# Substitutions in a minibinder against VraC

The target is protein VraC from *Staphylococcus massiliensis*.

Target sequence: MIEGAFSKEEVEAYTSIFGLDDRDGVPPLYLASVWPKFKMFQPFHRAEILLLKTSVSVHDILEVHTSYRFQLTHIRTKVLRGSIYYTFKLSVFKQSTLIVEVTQTFVQSEVSHEIFS

Starting binder sequence: MTEEEKEKYRKKAIKRLKKAVKYVKKKAKKMTEEEKEKYAPEVRMLFKTFIYMVRNKLGGNFKFKPPKKDLFGN

Predicted complex (target, then binder):
């Protein structure tokens, strides 16, 4: 579990460039920037992975300059026909209250895994 | 969405991705190598997530080549 906050400057750059600035707070998909901070996710920093599936559960708005705790859980890894499918869940807490969860499934070829593992 | 609306959305998404590459490249010029190594994977995840959003909107037919490590000043 790690602790962190979102920079207004970086979030606004993201929302302005990608056309998401019609929403309040930090877009939940911006949480993608948090995943590389986990040691568990470090093997994927240089890997050629494709995001296949995203599920988001939002109970409250993510705010800039607010401290959150982040937990990354490995849900499953499945190998099928030369591809590796990884499912991870990111849970976001304000103090002890769960406010956002993001579950994502990534795919990578077995050849890419050997090169970048 | 109609096919015309999909094509307009596709062109707009490509324009936004190209703008994002320029922004990241400009920001990376001011970074140390250590900062670039930390920054690059975070940026790649943000690109992958936006590409996923575009692919969902278009029904699965969208590709964009993400920035290589060299675009960050190496």
């Amino acid at each position: 579990m790690i602790e962190g906050a979102f920079s207004k400057e970086e979030v606004e750059a993201y929302t302005s460039i990608f056309g998401l600035d019609d929403r309040d707070g930090v877009p939940p998909l911006y949480l993608a920037s948090v995943w590389p901070k986990f040691k568990m996710f470090q093997p994927f920093h240089r890997a050629e992975i494709l995001l296949l599936k995203t599920s988001v559960s939002v109970h409250d708005i993510l705010e800039v300059h607010t401290s959150y705790r982040f937990q990354l859980t490995h849900i499953r890894t499945k190998v099928l026909r030369g591809s590796i499918y990884y499912t991870f869940k990111l849970s976001v807490f304000k103090q002890s209250t769960l406010i956002v969860e993001v579950t994502q499934t990534f795919v990578q070829s077995e050849v890419s895994h050997e090169i970048f593992s | 969405m109609t096919e015309e609306e999909k094509e307009k959305y596709r062109k707009k998404a490509i324009k936004r991705l190209k703008k994002a590459v320029k922004y990241v490249k400009k920001k990376a010029k001011k970074m140390t190598e250590e900062e670039k190594e930390k920054y690059a994977p975070e940026v790649r995840m943000l690109f992958k997530t936006f590409i996923y959003m575009v692919r969902n909107k278009l029904g699965g037919n969208f590709k964009f080549k993400p920035p290589k490590k060299d675009l960050f000043g190496n």

All structures and outcomes here are computed rather than measured, by predicting each complex and assessing its interface.

## The second helix and its neighbours

The first candidate is E42K. Glu42, in the binder's second helix, rests against target Ser33 and Pro36 and forms a salt bridge with target Lys37. Predicted binding is essentially unchanged, and the starting design remains the baseline, the best design so far. Lysine keeps the Ser33 contact and pairs with target Glu10 instead. With a partner of either charge within reach, one salt bridge probably just replaces another.

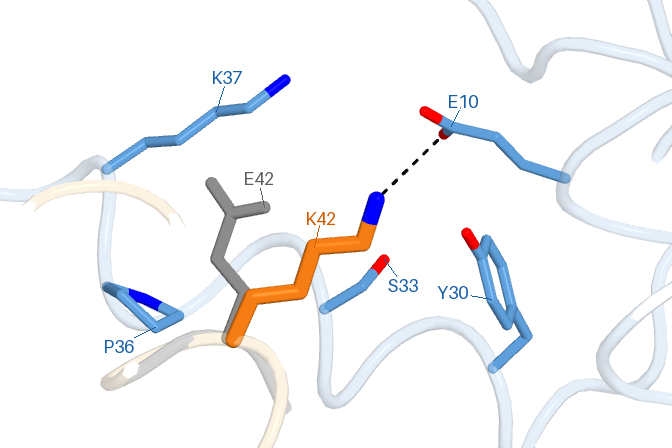
E42K near target Glu10, Tyr30, Ser33, Pro36 and Lys37, with the old side chain gray, the new one orange and target residues blue. Throughout, dashed lines are the polar contacts of just the one model drawn; the text follows the consensus of the predictions, so the two can differ.

R16V+P41F+M45F alters both helices. In the first, Arg16 lies against target Ile17 and Phe18 and hydrogen-bonds to the Ile17 backbone. In the second, Pro41 meets target Pro36 and His45, while Met45 nestles among target Ala32, Trp35, Pro36, Phe41 and Phe106. The candidate falls far behind in the prediction and is discarded. No reliable complex emerges, so its contacts cannot be read. Rigid rings might crowd the space that proline and a flexible methionine occupy, but losing Arg16 could matter as much.

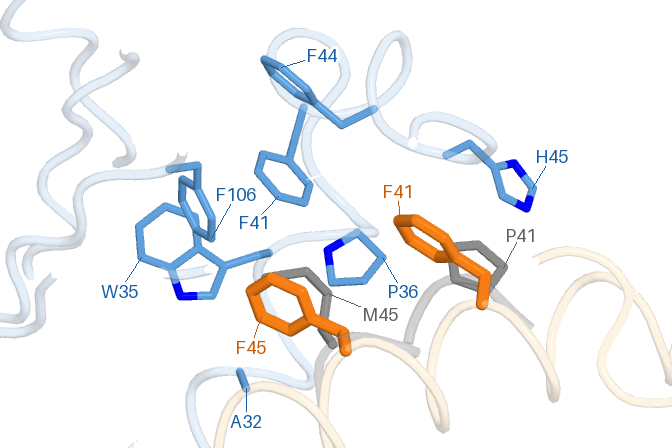
M45F and P41F with target Ala32, Trp35, Pro36, Phe41, Phe44, His45 and Phe106.

E37G+M53P replaces two residues of the second helix: Glu37, salt-bridged to target Arg46, and Met53, which touches target Leu29. The pair is predicted to impair binding severely and is dropped. The binder's placement becomes uncertain. Glycine and proline both tend to destabilize helices, and proline lacks a backbone hydrogen-bond donor, so the helix itself may suffer.

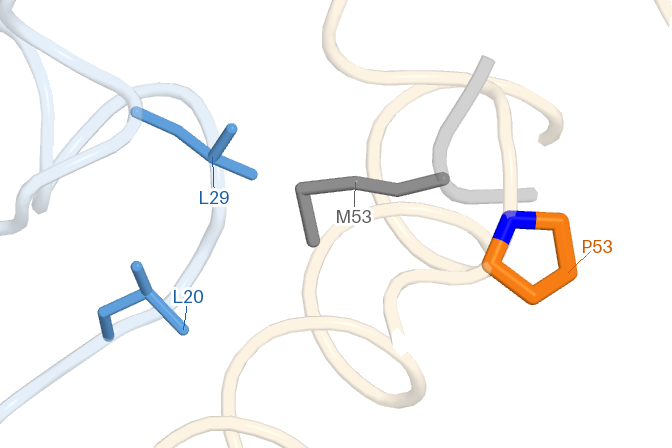
M53P beside target Leu20 and Leu29.

In L17M+E42K+F50Y, the charge reversal at the residue facing target Ser33, Pro36 and Lys37 joins two substitutions around target Phe18. Leu17 of the first helix only grazes that ring, whereas Phe50 of the second sits against it. This candidate comes out ahead in the prediction and becomes the baseline. Met17, Tyr50 and binder Phe47 now all contact Phe18, and Lys42 again pairs with Glu10, although Arg16 loses its backbone hydrogen bond. Since E42K alone was neutral, fuller enclosure of Phe18 is a plausible cause, but no single substitution can take the credit.

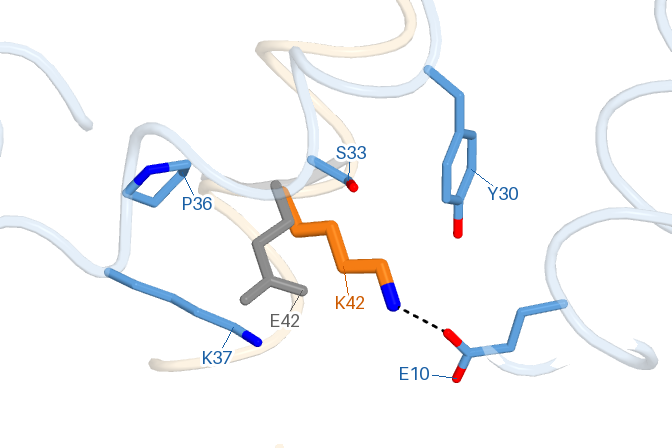
E42K among target Glu10, Tyr30, Ser33, Pro36 and Lys37.

## The target strand and the hydrophobic core of the site

Y52N concerns a second-helix tyrosine that lies along target strand residues Leu51, Leu52, Lys53 and Thr54, hydrogen-bonding to the Thr54 backbone. The prediction shows no clear difference, and Tyr52 stays. Asparagine still touches Leu51 and Lys53, and it hydrogen-bonds to the Leu52 backbone and to both the backbone and side chain of Thr54. Binder Thr49 gains a bond to target Gln104, while some packing elsewhere is lost. A strand offers backbone groups that suit an amide, so polar contacts may compensate for the missing ring.

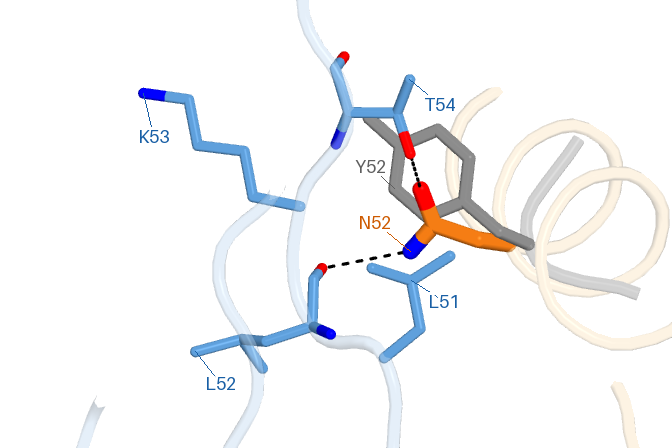
Y52N alongside target Leu51, Leu52, Lys53 and Thr54.

M17Y+M45I exchanges the methionine on target Phe18 and the one surrounded by target Ala32, Trp35, Pro36, Phe41 and Phe106. Modelled binding is much poorer, so both methionines remain. Tyr17 finds no lasting contact, and Ile45 no longer reaches Trp35. Binder Met53 and Arg55 also leave target Leu29 and Leu50, respectively. Methionine's long, pliable chain may fit these sites better than a bulky ring or a shorter, branched chain, though the two effects cannot be separated.

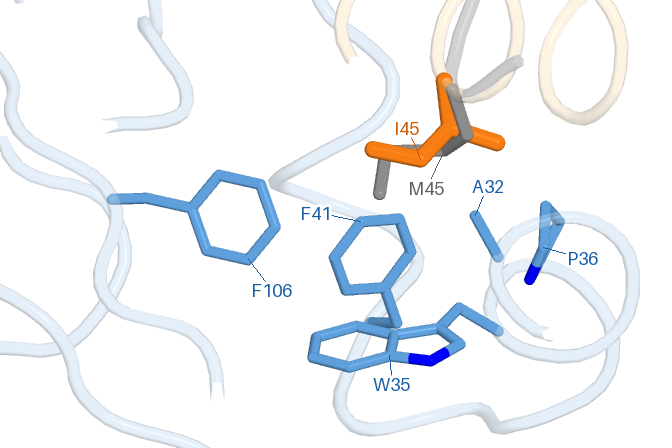
M45I with target Ala32, Trp35, Pro36, Phe41 and Phe106.

The candidate M53L changes only Met53, which in the current baseline contacts both Leu20 and Leu29 of the target. It is predicted to improve binding and is carried forward. Leucine keeps both partners, and binder Thr49 gains a hydrogen bond to target Tyr14. Leucine suits helices and has less flexibility to lose on binding than methionine, so it may seat this part of the helix more snugly.

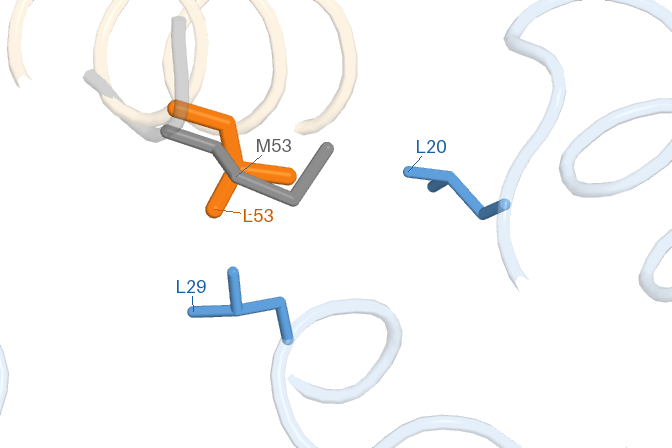
M53L next to target Leu20 and Leu29.

L46V shortens a second-helix leucine that meets target Tyr14, Tyr30 and Ser33. The candidate comes out behind in the prediction, and Leu46 is retained. Valine touches the same residues and binder Thr49 picks up target Leu51, but the Thr49 bond to Tyr14 disappears, as does the contact of binder Leu53 with target Leu20. Smaller and less comfortable in a helix, valine probably lets the neighbouring residues shift.

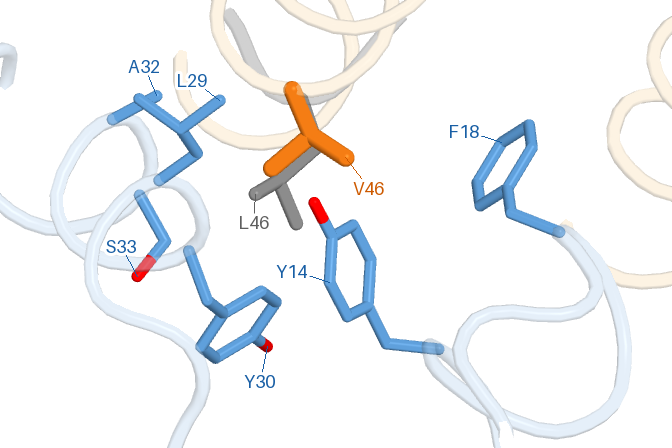
L46V amid target Tyr14, Phe18, Leu29, Tyr30, Ala32 and Ser33.

R16M+F47W+L53V involves Arg16 and Phe47, both on target Phe18, together with Leu53, on target Leu20 and Leu29. A large loss of binding is predicted, and the baseline stands. Met16 merely brushes Ile17 and Phe18, Trp47 has no stable partner, and Val53 scarcely reaches Leu29. Binder Lys42 gains a hydrogen bond to target Tyr30, but Met17 leaves Phe18 and Thr49 loses its bond to Tyr14. The hydrophobic cluster appears to loosen as a whole, even though every new side chain is nonpolar.

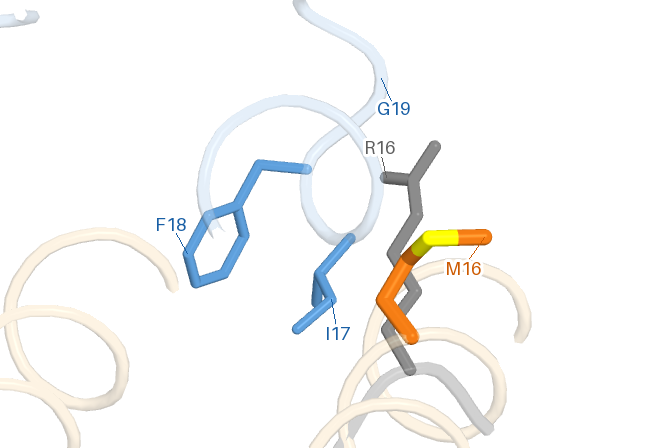
R16M near target Ile17, Phe18 and Gly19.

K48W+L53Y places aromatic rings at two second-helix positions. Lys48 lies on target Ile49 and hydrogen-bonds to its backbone, while Leu53 spans target Leu20 and Leu29. The combination is predicted to impair binding and is not kept. Trp48 contacts Ile49, Leu51 and Phe106, and binder Arg44 and Leu46 gain contacts too. However, Trp48 lacks the backbone bond, Tyr53 misses Leu20, and the Thr49 bond to Tyr14 is gone. The added bulk may displace the helix enough to outweigh the new contacts.

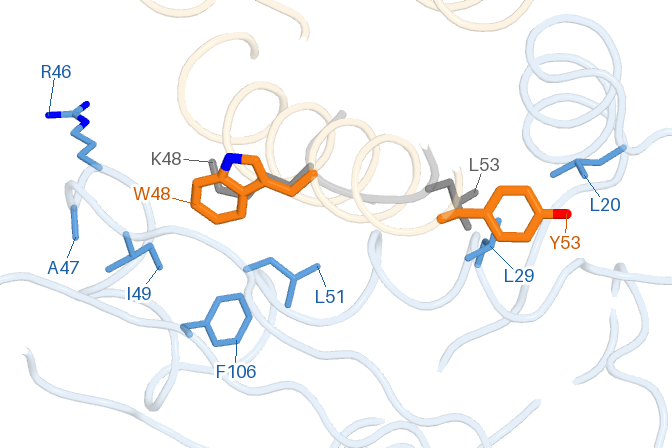
K48W and L53Y with target Leu20, Leu29, Arg46, Ala47, Ile49, Leu51 and Phe106.

## The rim of the interface and the binder's tail

R16F+R55K replaces Arg16, on target Phe18, and the second helix's Arg55, on target Leu50. It lands far behind in the prediction, so both arginines stay. Phe16 contacts Phe18 and Gly19, but Lys55 holds no persistent contact. Binder Thr49 also loses its bond to Tyr14, and Leu53 leaves Leu20. Keeping the charge at position 55 does not preserve the packing, although either substitution could drive the outcome.

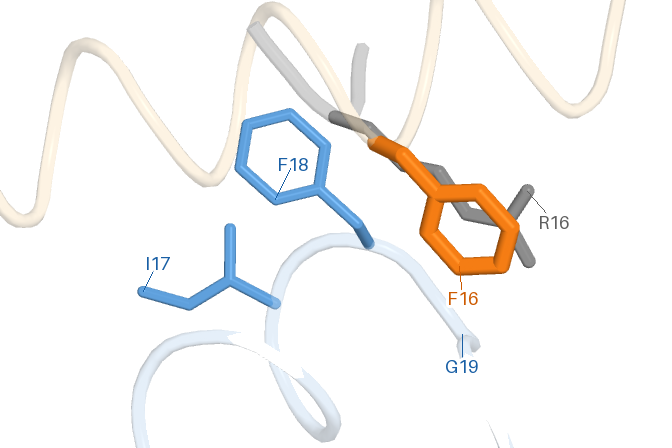
R16F beside target Ile17, Phe18 and Gly19.

A20G+K69D alters Ala20, a first-helix residue touching target Phe18, and Lys69 in the binder's tail loop. Lys69 has no regular partner in this baseline, though it lay near the like-charged target Arg46 in the starting design. The pair is predicted to improve binding and becomes the baseline. The contacts do not explain why: Gly20 only skims Ile17, Asp69 has no lasting partner, and binder Lys48 loses its backbone bond to Ile49. A more negative tail near Arg46, or extra room beside Phe18, might contribute.

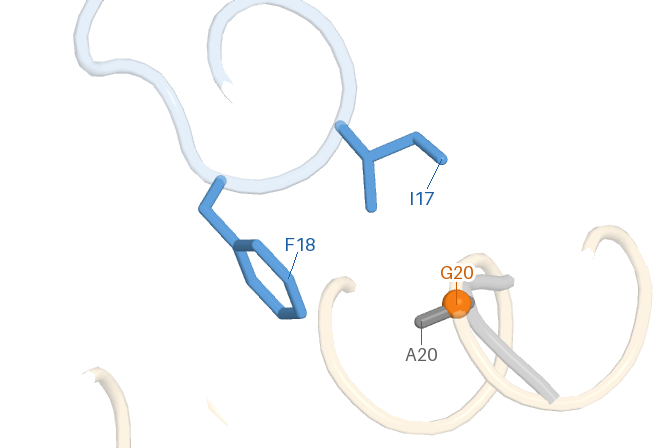
A20G close to target Ile17 and Phe18.

F64Y+K68F changes two tail residues, neither in sustained contact with the target. The candidate comes out level in the prediction and is not adopted. Neither new ring engages the target. Binder Met17 loses Phe18, while binder Arg44 loses its bond to the target His45 backbone and also moves away from the like-charged Arg46, shifts that may offset each other.

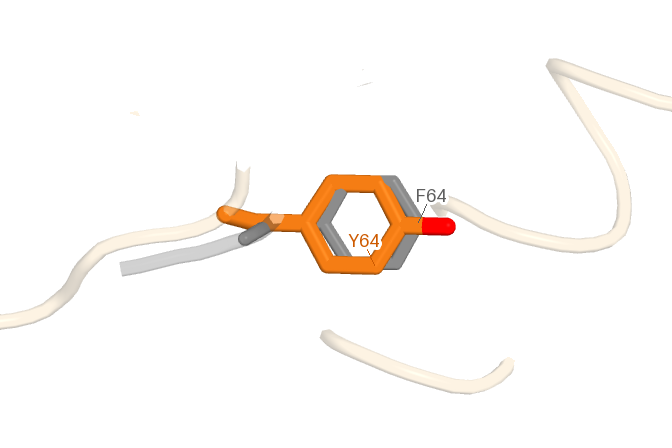
F64Y, with no target residue near enough to draw.

I14E+K63R pairs a first-helix position with a tail position, both without a consistent target partner. Predicted binding holds steady, as does the baseline. Glu14 and Arg63 likewise stay clear of the target, which probably explains why even an added charge is tolerated.

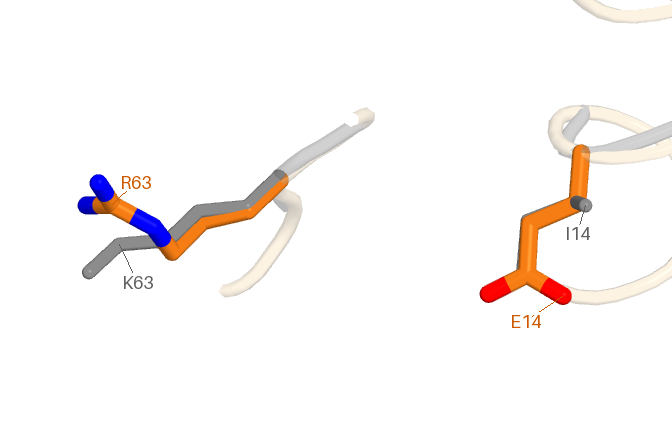
K63R and I14E, with no target residue in drawing range.

K63R is then tried alone, on the same unengaged tail lysine. It makes no appreciable difference to the prediction and is left out. Arg63 keeps the positive charge and still has no partner. Binder Arg55 gains a hydrogen bond to the target Leu51 backbone, apparently with little effect.

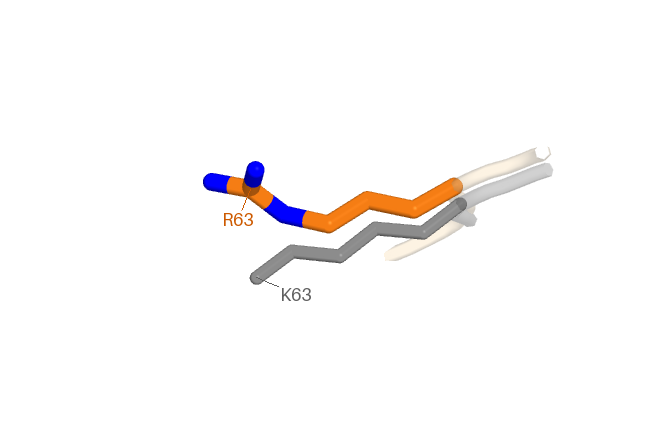
K63R, too far from the target for any of its residues to be drawn.

I14E+K63R+F64Y combines substitutions at Ile14, Lys63 and Phe64, none of which holds onto the target. The computed result again matches the baseline, which is kept. The new side chains remain unengaged, and the Arg55 bond to Leu51 reappears. These positions seem to have little influence on the interface, even together.

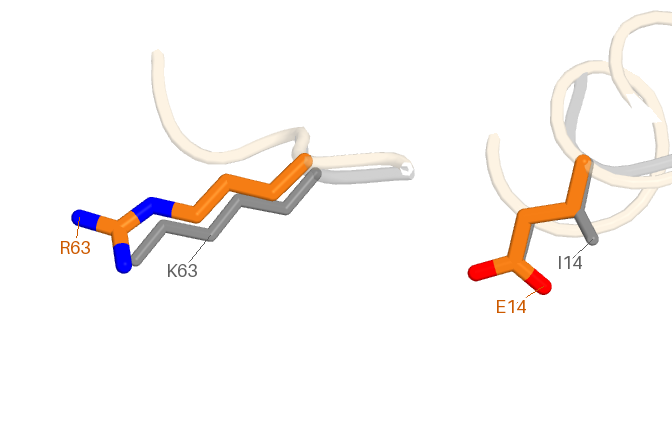
K63R and I14E, without any target residue close enough to show.

## The surroundings of target Phe18 and Arg46

R16E+Y50F+L53V changes Arg16 and Tyr50, both against target Phe18, and Leu53, against target Leu20 and Leu29. The candidate is predicted to impair binding sharply and is rejected. No dependable binding arrangement is found. Phenylalanine occupied position 50 in the starting design, so the charge reversal and the shortened residue 53 are the likelier causes, though neither is isolated.

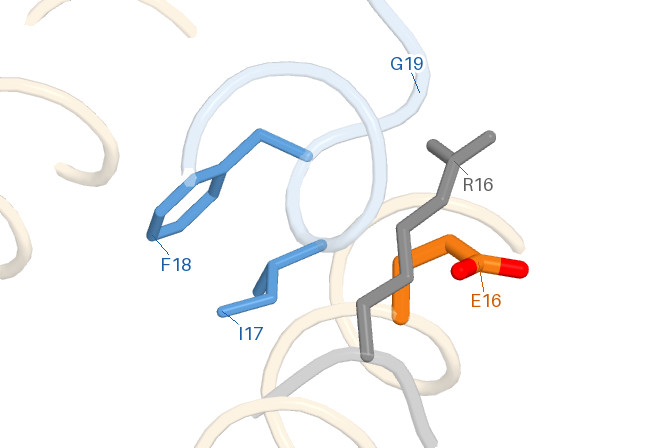
R16E with target Ile17, Phe18 and Gly19.

R16F+D70Y replaces Arg16, on target Phe18, and the tail's Asp70, which forms a salt bridge with target Arg46. It trails the baseline by a wide margin in the prediction and is set aside. Phe16 again touches Phe18 and Gly19, and binder Arg55 bonds to the Leu51 backbone, but Tyr70 has no stable contact. The lost salt bridge may be costly. So may the loss of Arg16, whose long chain can cover a ring while keeping a charged tip in water.

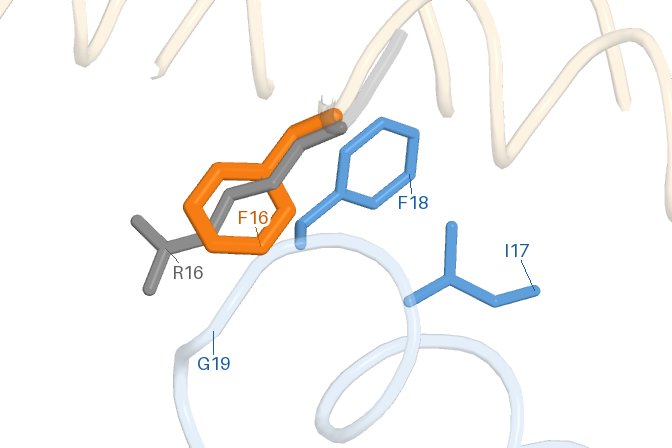
R16F near target Ile17, Phe18 and Gly19.

## What VraC asks of a binder

The best design carries L17M+A20G+E42K+F50Y+M53L+K69D. It comes out far ahead of the starting design in the prediction, with a confidently modelled interface.

Final binder sequence: MTEEEKEKYRKKAIKRMKKGVKYVKKKAKKMTEEEKEKYAPKVRMLFKTYIYLVRNKLGGNFKFKPPKDDLFGN

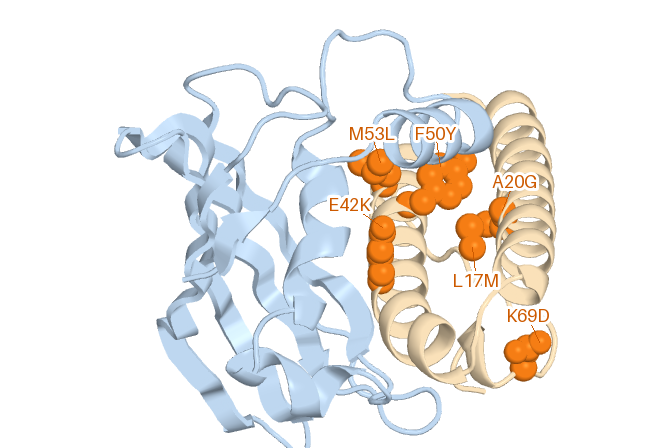
The whole final complex, with the target pale blue, the binder pale orange and side chains that differ from the start shown as orange spheres.

The predictions favor a closely fitted hydrophobic face on the binder's second helix. Leucine is preferred to valine at position 46, against target Tyr14, Tyr30 and Ser33, and to methionine at 53, against target Leu20 and Leu29. These are the preferences that single substitutions establish. Flexible Met45 also appears well suited to the pocket bounded by target Trp35, Phe41 and Phe106.

Around target Phe18, the favored binder residues are Arg16, Met17, Phe47 and Tyr50. Every candidate that replaces Arg16 is predicted to bind much more poorly, although each carries other substitutions too.

The edges allow more variety in the models. Binder position 42 accepts glutamate or lysine, and 52 accepts tyrosine or asparagine along the target strand. Lys27 pairs with target Glu10, Arg55 covers target Leu50, and an acidic tail supplies Asp70 to target Arg46. Positions 14, 63, 64 and 68 are indifferent to the substitutions tried.

With the caution that most of this evidence comes from combined substitutions, the predictions argue against proline at 53, short branched side chains at 45, 46 and 53, and added aromatic bulk in sites that are already filled.